The target is Si:ch211-66k16.27 from Otomorpha, possibly just one domain of it: ATFSLREKAQFVDKNYAALIQKVSSVMAIADELKNKGMIHEEKYSEIRAEQTNQGKMRMLFEALNSGGDRVKNDFYYALRDHEPYLFKDLGT

The starting binder is a nanobody, numbered sequentially along its chain: QVQLQESGGGLVQTGGSLRLSCKASGRSFSIYAMAWSRQAPGKQREFVASINDSGDDTYYSGSVKGRFTVSRDNAKETVYLQMNDLKPEDSAVYYCAAALINFPASDEEYYGYWGRGTQVTVSS

Computed backbone of the complex, before any changes:
Amino acid sequence: ATFSLREKAQFVDKNYAALIQKVSSVMAIADELKNKGMIHEEKYSEIRAEQTNQGKMRMLFEALNSGGDRVKNDFYYALRDHEPYLFKDLGT
Amino acid sequence: QVQLQESGGGLVQTGGSLRLSCKASGRSFSIYAMAWSRQAPGKQREFVASINDSGDDTYYSGSVKGRFTVSRDNAKETVYLQMNDLKPEDSAVYYCAAALINFPASDEEYYGYWGRGTQVTVSS
Repeated sequence: ATFSLREKAQFVDKNYAALIQKVSSVMAIADELKNKGMIHEEKYSEIRAEQTNQGKMRMLFEALNSGGDRVKNDFYYALRDHEPYLFKDLGT
Repeated sequence: QVQLQESGGGLVQTGGSLRLSCKASGRSFSIYAMAWSRQAPGKQREFVASINDSGDDTYYSGSVKGRFTVSRDNAKETVYLQMNDLKPEDSAVYYCAAALINFPASDEEYYGYWGRGTQVTVSS
């Protein structure tokens, strides 16, 4: 189905707990977002410094929440590209 | 998380000037991009101006370019909007916004943190 900007951001918010527990490619996603300017370099460094994928994802969500629907949309597509099976399982 | 409080609004005559301030509290003001938006009664909220984390890159809507200047003082954790040559159509509630992005985005949907607003009224 075709999703609006808001619906893609809501998908990200609705799946907060699952994303924290299941995303393994956190740094690949963060690299892409940093490269697009969607995460400030100091926040990126904080994400990289976290020792677990869960900690990295929690820190990444802090950046996503600050950046509103547009930043969450970029995350949505990065998730699709780097975690395609998880993305399908979450029901998009 | 950052909390934002705007001040400096008020009543001013056409052709006059006002300076708005937005004080941030919370962590890490110096890494936030900041923006100003406004909303007049019965109209959609519209972007006004934005500024990146260091203050060296700015962007303005066409309706305010040349009349308004956005700036910041990271030591005081404050962003400013200097509004010159004010017109009645500038009357609105002005909002400050923040995001952990590294460019002065002009689309309000890049900003997740918003202040409560300050009223500006320009009389003819």

Every structure and every effect on binding described here is computed, not measured.

The first variant carries Y32E, in the binder's CDR1, where Tyr32 only grazes the target's Ser66. It is predicted to bind far worse than the starting design, which remains the template for the next mutation. No reliable bound arrangement emerges for the glutamate variant. So slight a contact hardly explains the loss, but the aromatic ring may help support the binding loops, a job that a smaller, charged side chain would do poorly.

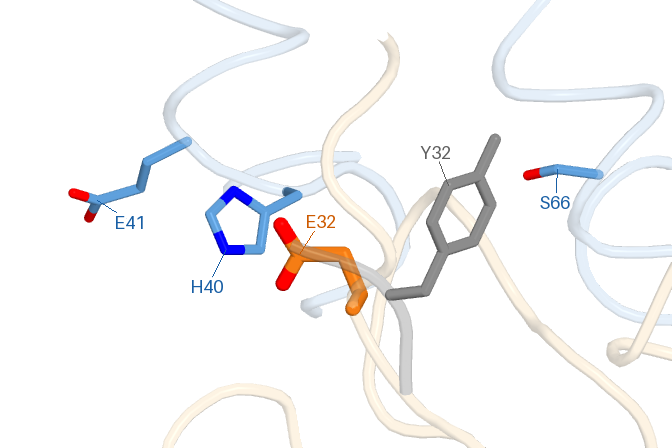
Y32E overlaid on the template's pose near target His40, Glu41 and Ser66, with the old side chain gray, the new one orange and target residues blue. The close-ups each come from a single predicted structure, whose polar contacts are dashed; the text goes by what most predictions agree on, which may be fewer bonds.

Y32M replaces the same tyrosine, with its light touch on target Ser66, by methionine. This mutation is predicted to be harmful. Met32 still brushes Ser66, and binder Leu100 even gains a contact with target Ala63. With both replacements faring poorly, the likely lesson is that the ring contributes something to the nanobody's shape that a flexible chain cannot fully supply.

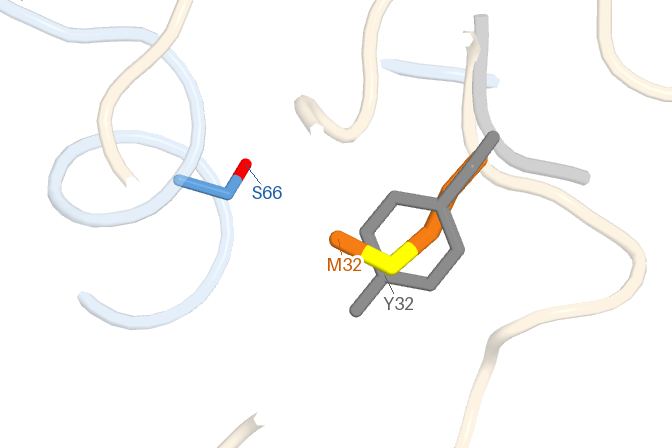
Y32M beside target Ser66.

In CDR3, Y110H changes a tyrosine that rests against the target's Met38 and Arg70. The variant is predicted to bind much worse, and it has no dependable pose. Histidine is aromatic too, but smaller and more polar, so it probably covers less of the methionine and of the arginine's long side chain.

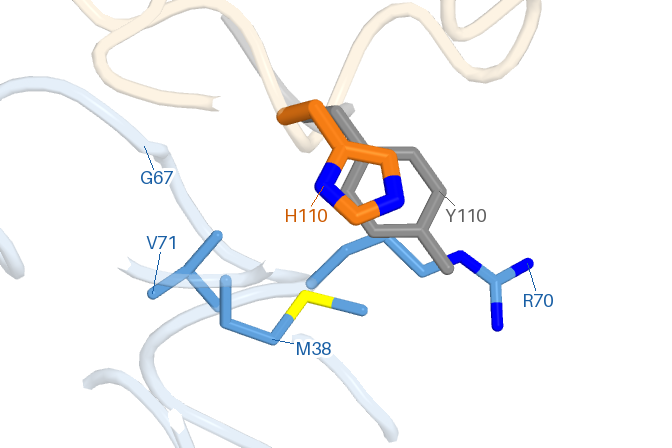
Y110H overlaid on the template's pose, with target Met38, Gly67, Arg70 and Val71.

D107S removes a CDR3 aspartate that forms a salt bridge with target Arg70. The change is predicted to be advantageous, and this variant becomes the template. Ser107 makes no lasting contact with the target, so the contacts don't explain the gain. One possibility is that the salt bridge was worth little, since binder Glu109 also paired with Arg70, and that a small neutral residue suits this stretch of the loop better.

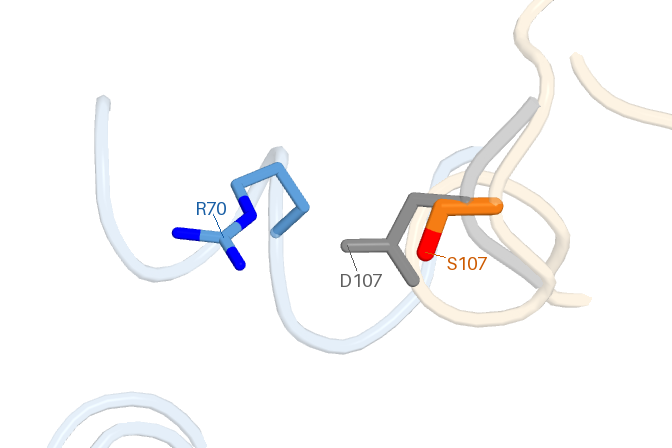
D107S near target Arg70.

Next comes G112K, at a CDR3 glycine whose backbone hydrogen-bonds to the backbone of target Ser66. Lysine here is predicted to be severely damaging, with no trustworthy complex to inspect. A backbone bond draws the chains close together, and glycine, having no side chain, probably allows an approach that lysine obstructs.

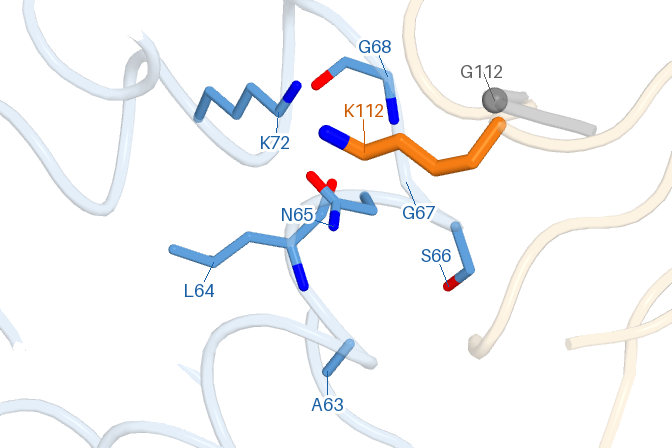
G112K overlaid on the template's pose, with target residues Ala63 through Gly68 and Lys72.

A105S adds a hydroxyl to a CDR3 alanine that has no steady contact with the target. The resulting variant is predicted to bind worse. Ser105 also stays clear of the target, but nearby binder Phe103 loses its contact with target Met38. This suggests an indirect effect, in which a small change in the loop shifts a residue that does reach the interface.

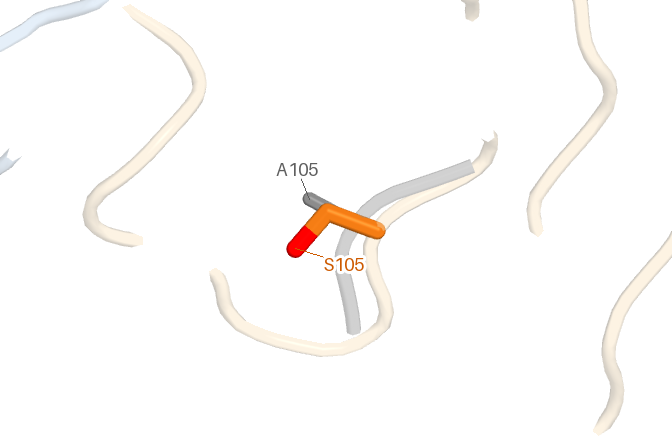
A105S, with no target residue close enough to be drawn.

F103I alters that phenylalanine itself, which in the template lies against Gly37 and Met38 in a loop of the target. Isoleucine is predicted to be harmful. It keeps the contact with Met38 but not with Gly37. Elsewhere, binder Asn102 gains a hydrogen bond to the backbone of target Ile39, while binder Leu100 loses touch with target Lys43. A flat ring can lie over the exposed backbone of a glycine, which a shorter, branched side chain probably cannot reach.

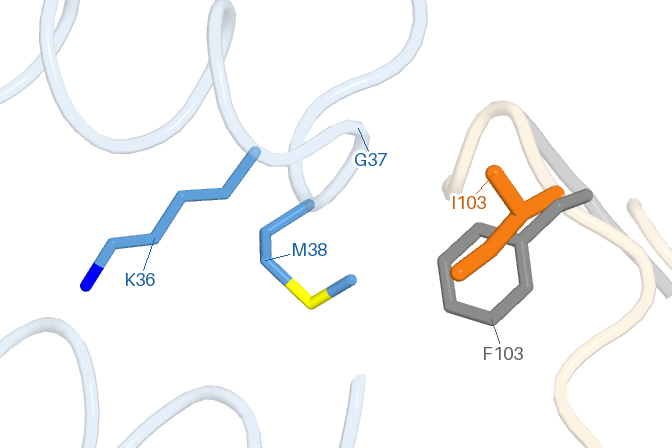
F103I with target Lys36, Gly37 and Met38.

G112F returns to the binder glycine that bonds, backbone to backbone, with target Ser66. This variant is predicted to bind far worse and yields no convincing pose. A charged chain and a hydrophobic ring have now had the same effect, which points to a lack of room, or to a backbone shape that only glycine adopts easily.

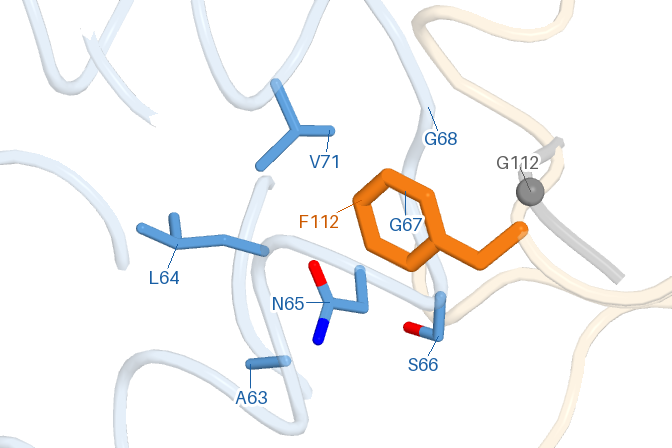
G112F overlaid on the template's pose, with target residues Ala63 through Gly68 and Val71.

Back in CDR1, I31R replaces an isoleucine that sits against the target's His40 and Glu42. The mutation is predicted to be damaging. Arg31 keeps those contacts and adds salt bridges to target Glu42 and Glu46, but it also brings its positive charge close to target Lys43. Binder Leu100 loses its contact with that lysine, and binder Asn102 again bonds to the backbone of target Ile39. Repulsion and the cost of stripping water from a charged group may outweigh the new salt bridges.

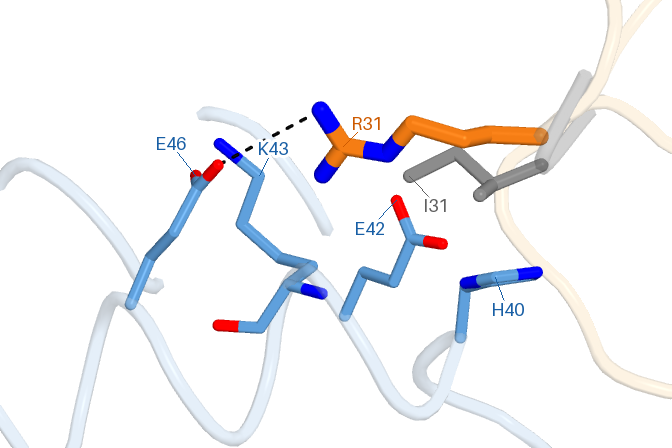
I31R with target His40, Glu42, Lys43 and Glu46.

L100M changes a CDR3 leucine that is well embedded in the interface. Its backbone bonds to the backbone of target His40, it has a further backbone hydrogen bond with target Ser66, and it nestles against Lys43 and Ser66. Methionine is predicted to be helpful, and it joins Ser107 in the template. All of those contacts survive, and binder Asn102 gains the bond to the backbone of target Ile39. That bond also appeared in variants that fared worse, so it is unlikely to be the whole explanation. Perhaps the longer, more flexible side chain simply fits the space better.

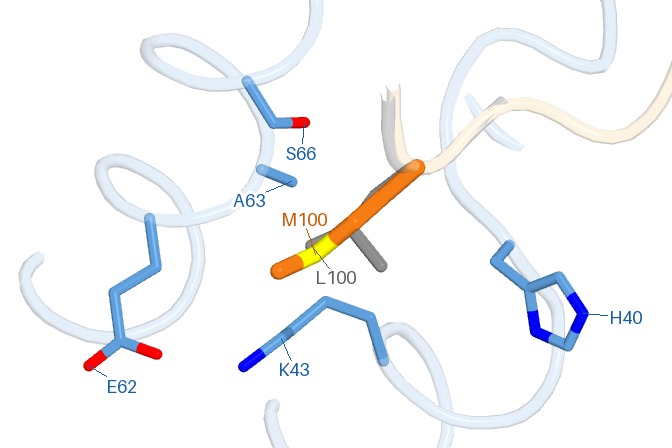
L100M with target His40, Lys43, Glu62, Ala63 and Ser66.

E109Q takes the charge off a CDR3 glutamate that leans on target Leu5 and Arg70 and forms backbone hydrogen bonds with target Asp69 and Arg70. Glutamine is predicted to be very harmful, and the variant settles into no reliable pose. Since the two side chains are almost the same size, charge is the likely cause. The current template shows no steady salt bridge here, but Glu109 may still matter as the acidic partner of Arg70, especially with binder Asp107 gone.

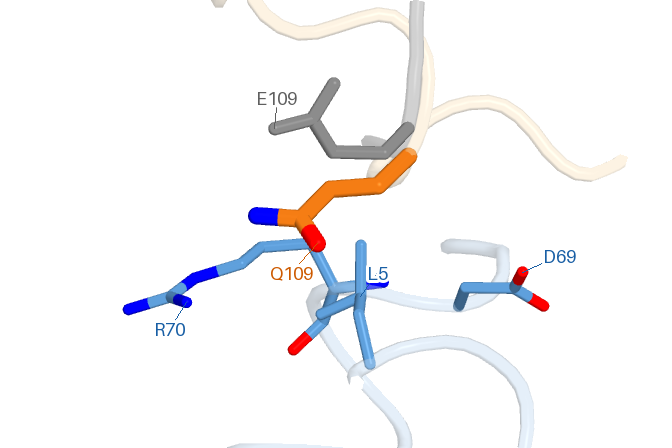
E109Q overlaid on the template's pose, with target Leu5, Asp69 and Arg70.

At the base of CDR3, A98R puts arginine in place of an alanine that only just reaches target Ser66. The variant is predicted to bind much worse. There is no credible complex from which to read new contacts, but a long, charged side chain could well crowd either the target or the nanobody's own loop.

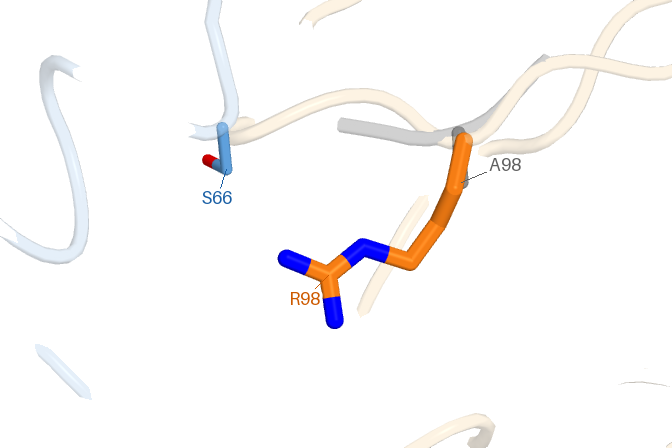
A98R overlaid on the template's pose beside target Ser66.

I31L swaps the CDR1 isoleucine that touches target His40 and Glu42 for its isomer. This is predicted to be harmless, with about the same binding as the template, which keeps Ile31. Leucine touches the same residues. Taken with the arginine variant, this suggests that the site suits a medium-sized hydrophobic side chain and cares little about where it branches.

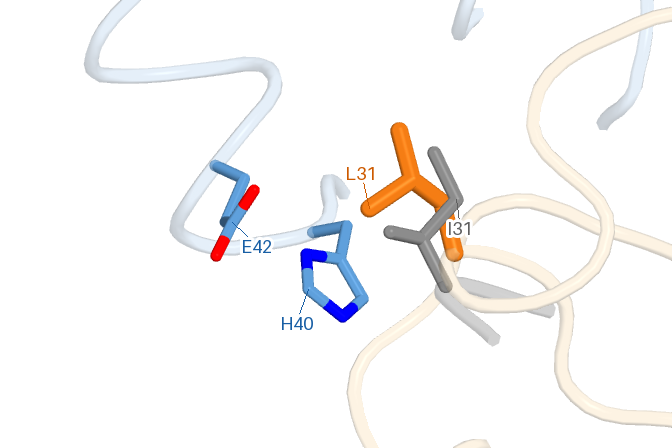
I31L with target His40 and Glu42.

E109D shortens the binder glutamate that contacts target Leu5 and Arg70 and bonds to the backbone of Asp69 and Arg70. Aspartate is predicted to be tolerated, with no real gain or loss, so Glu109 stays. Asp109 retains the backbone bonds and the Leu5 contact, and it forms a salt bridge with Arg70 while no longer lying along it. Binder Asn102 loses a contact with target His40. Set beside the glutamine variant, the result implies that negative charge matters more here than length.

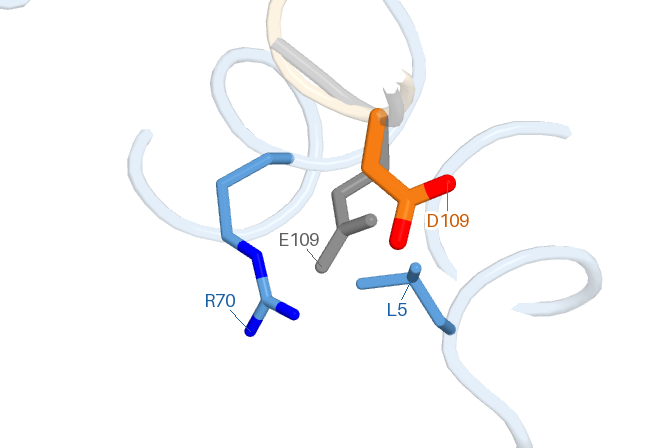
E109D with target Leu5 and Arg70.

I101T introduces a hydroxyl at a CDR3 position where isoleucine presses against target Met38. The threonine variant is predicted to bind worse. It still touches Met38, and binder Met100 gains a contact with target Ala63, but binder Asn102 loses both its bond to the backbone of target Ile39 and its contact with His40. The smaller, more polar side chain is probably a poorer partner for methionine and may let the loop shift.

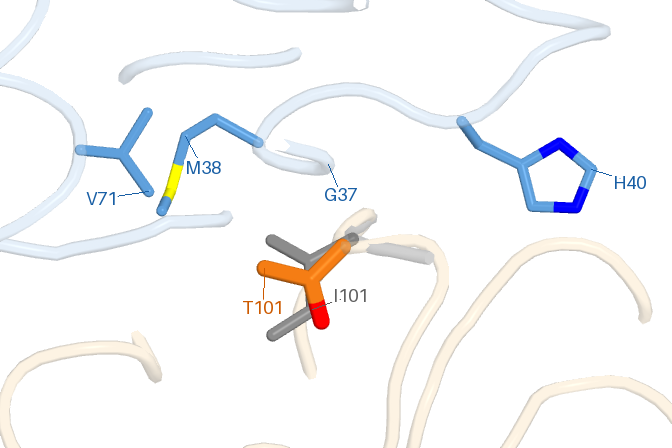
I101T with target Gly37, Met38, His40 and Val71.

M100N replaces the binder methionine that lies against target Lys43 and Ser66 and uses its backbone to bond with His40 and Ser66. Asparagine is predicted to be highly damaging, leaving no dependable pose. It could in principle make the same backbone bonds, so the side chain is the likely problem. Leucine and methionine both offer hydrophobic bulk, whereas asparagine would put a short polar group in a sheltered spot.

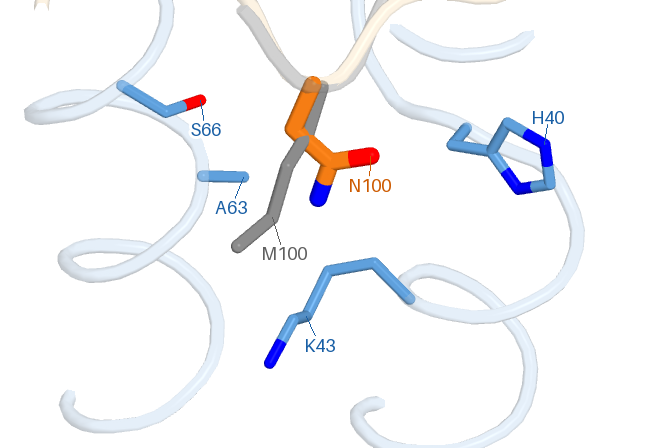
M100N overlaid on the template's pose, with target His40, Lys43, Ala63 and Ser66.

N102S trims a CDR3 asparagine that touches target Gly37 and His40, bonds backbone to backbone with Gly37, and hydrogen-bonds to the backbone of Ile39. This variant is predicted to bind better and becomes the template. Ser102 gives up the packing contacts and the Ile39 bond, but it keeps the backbone bond to Gly37 and adds a side-chain hydrogen bond to that same residue's backbone. A short hydroxyl side chain may fasten this edge of the target's loop with less strain.

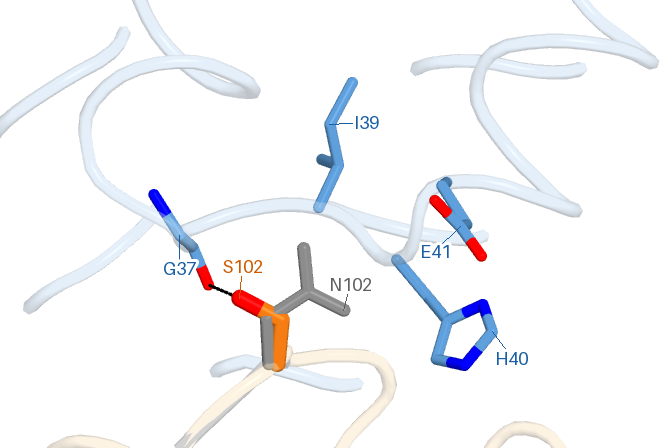
N102S with target Gly37, Ile39, His40 and Glu41.

The best design overall combines D107S, L100M and N102S, all in CDR3, and is predicted to bind far better than the starting nanobody, with a confidently modelled interface: QVQLQESGGGLVQTGGSLRLSCKASGRSFSIYAMAWSRQAPGKQREFVASINDSGDDTYYSGSVKGRFTVSRDNAKETVYLQMNDLKPEDSAVYYCAAAMISFPASSEEYYGYWGRGTQVTVSS

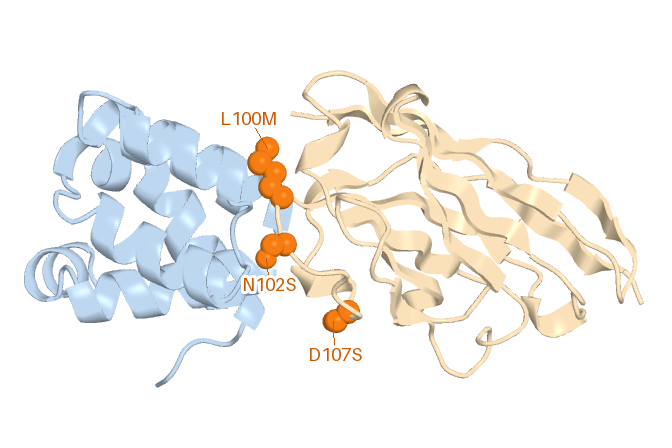
The whole final complex, with the target pale blue, the binder pale orange and the side chains that differ from the start shown as orange spheres.

The predictions favor a binder whose CDR3 grips the target's backbone in two places: the loop from Gly37 to His40, and the stretch from Ser66 to Arg70. Binder position 100 spans them and does best with methionine, which in the final complex touches target Lys43, Ala63 and Ser66. Target Met38 is best covered by hydrophobic and aromatic side chains, here the binder's Ile101, Phe103 and Tyr110, while a small serine at binder position 102 bonds to target Gly37. Target Arg70 calls for an acidic residue at binder position 109, either glutamate or aspartate. Around target His40, isoleucine or leucine serves at binder position 31, alongside a hydrogen bond from the untested Asp53 in CDR2.

The predictions argue against bulk at the binder's Gly112 and Ala98, both close to target Ser66, and against polar replacements at binder positions 100, 101 and 110. They also favor keeping the binder's Tyr32 and Ala105, which scarcely meet the target but may shape the loops that do. Extra salt bridges are no sure gain on this surface: predicted binding falls when arginine adds them at binder position 31, and rises when serine removes one at position 107.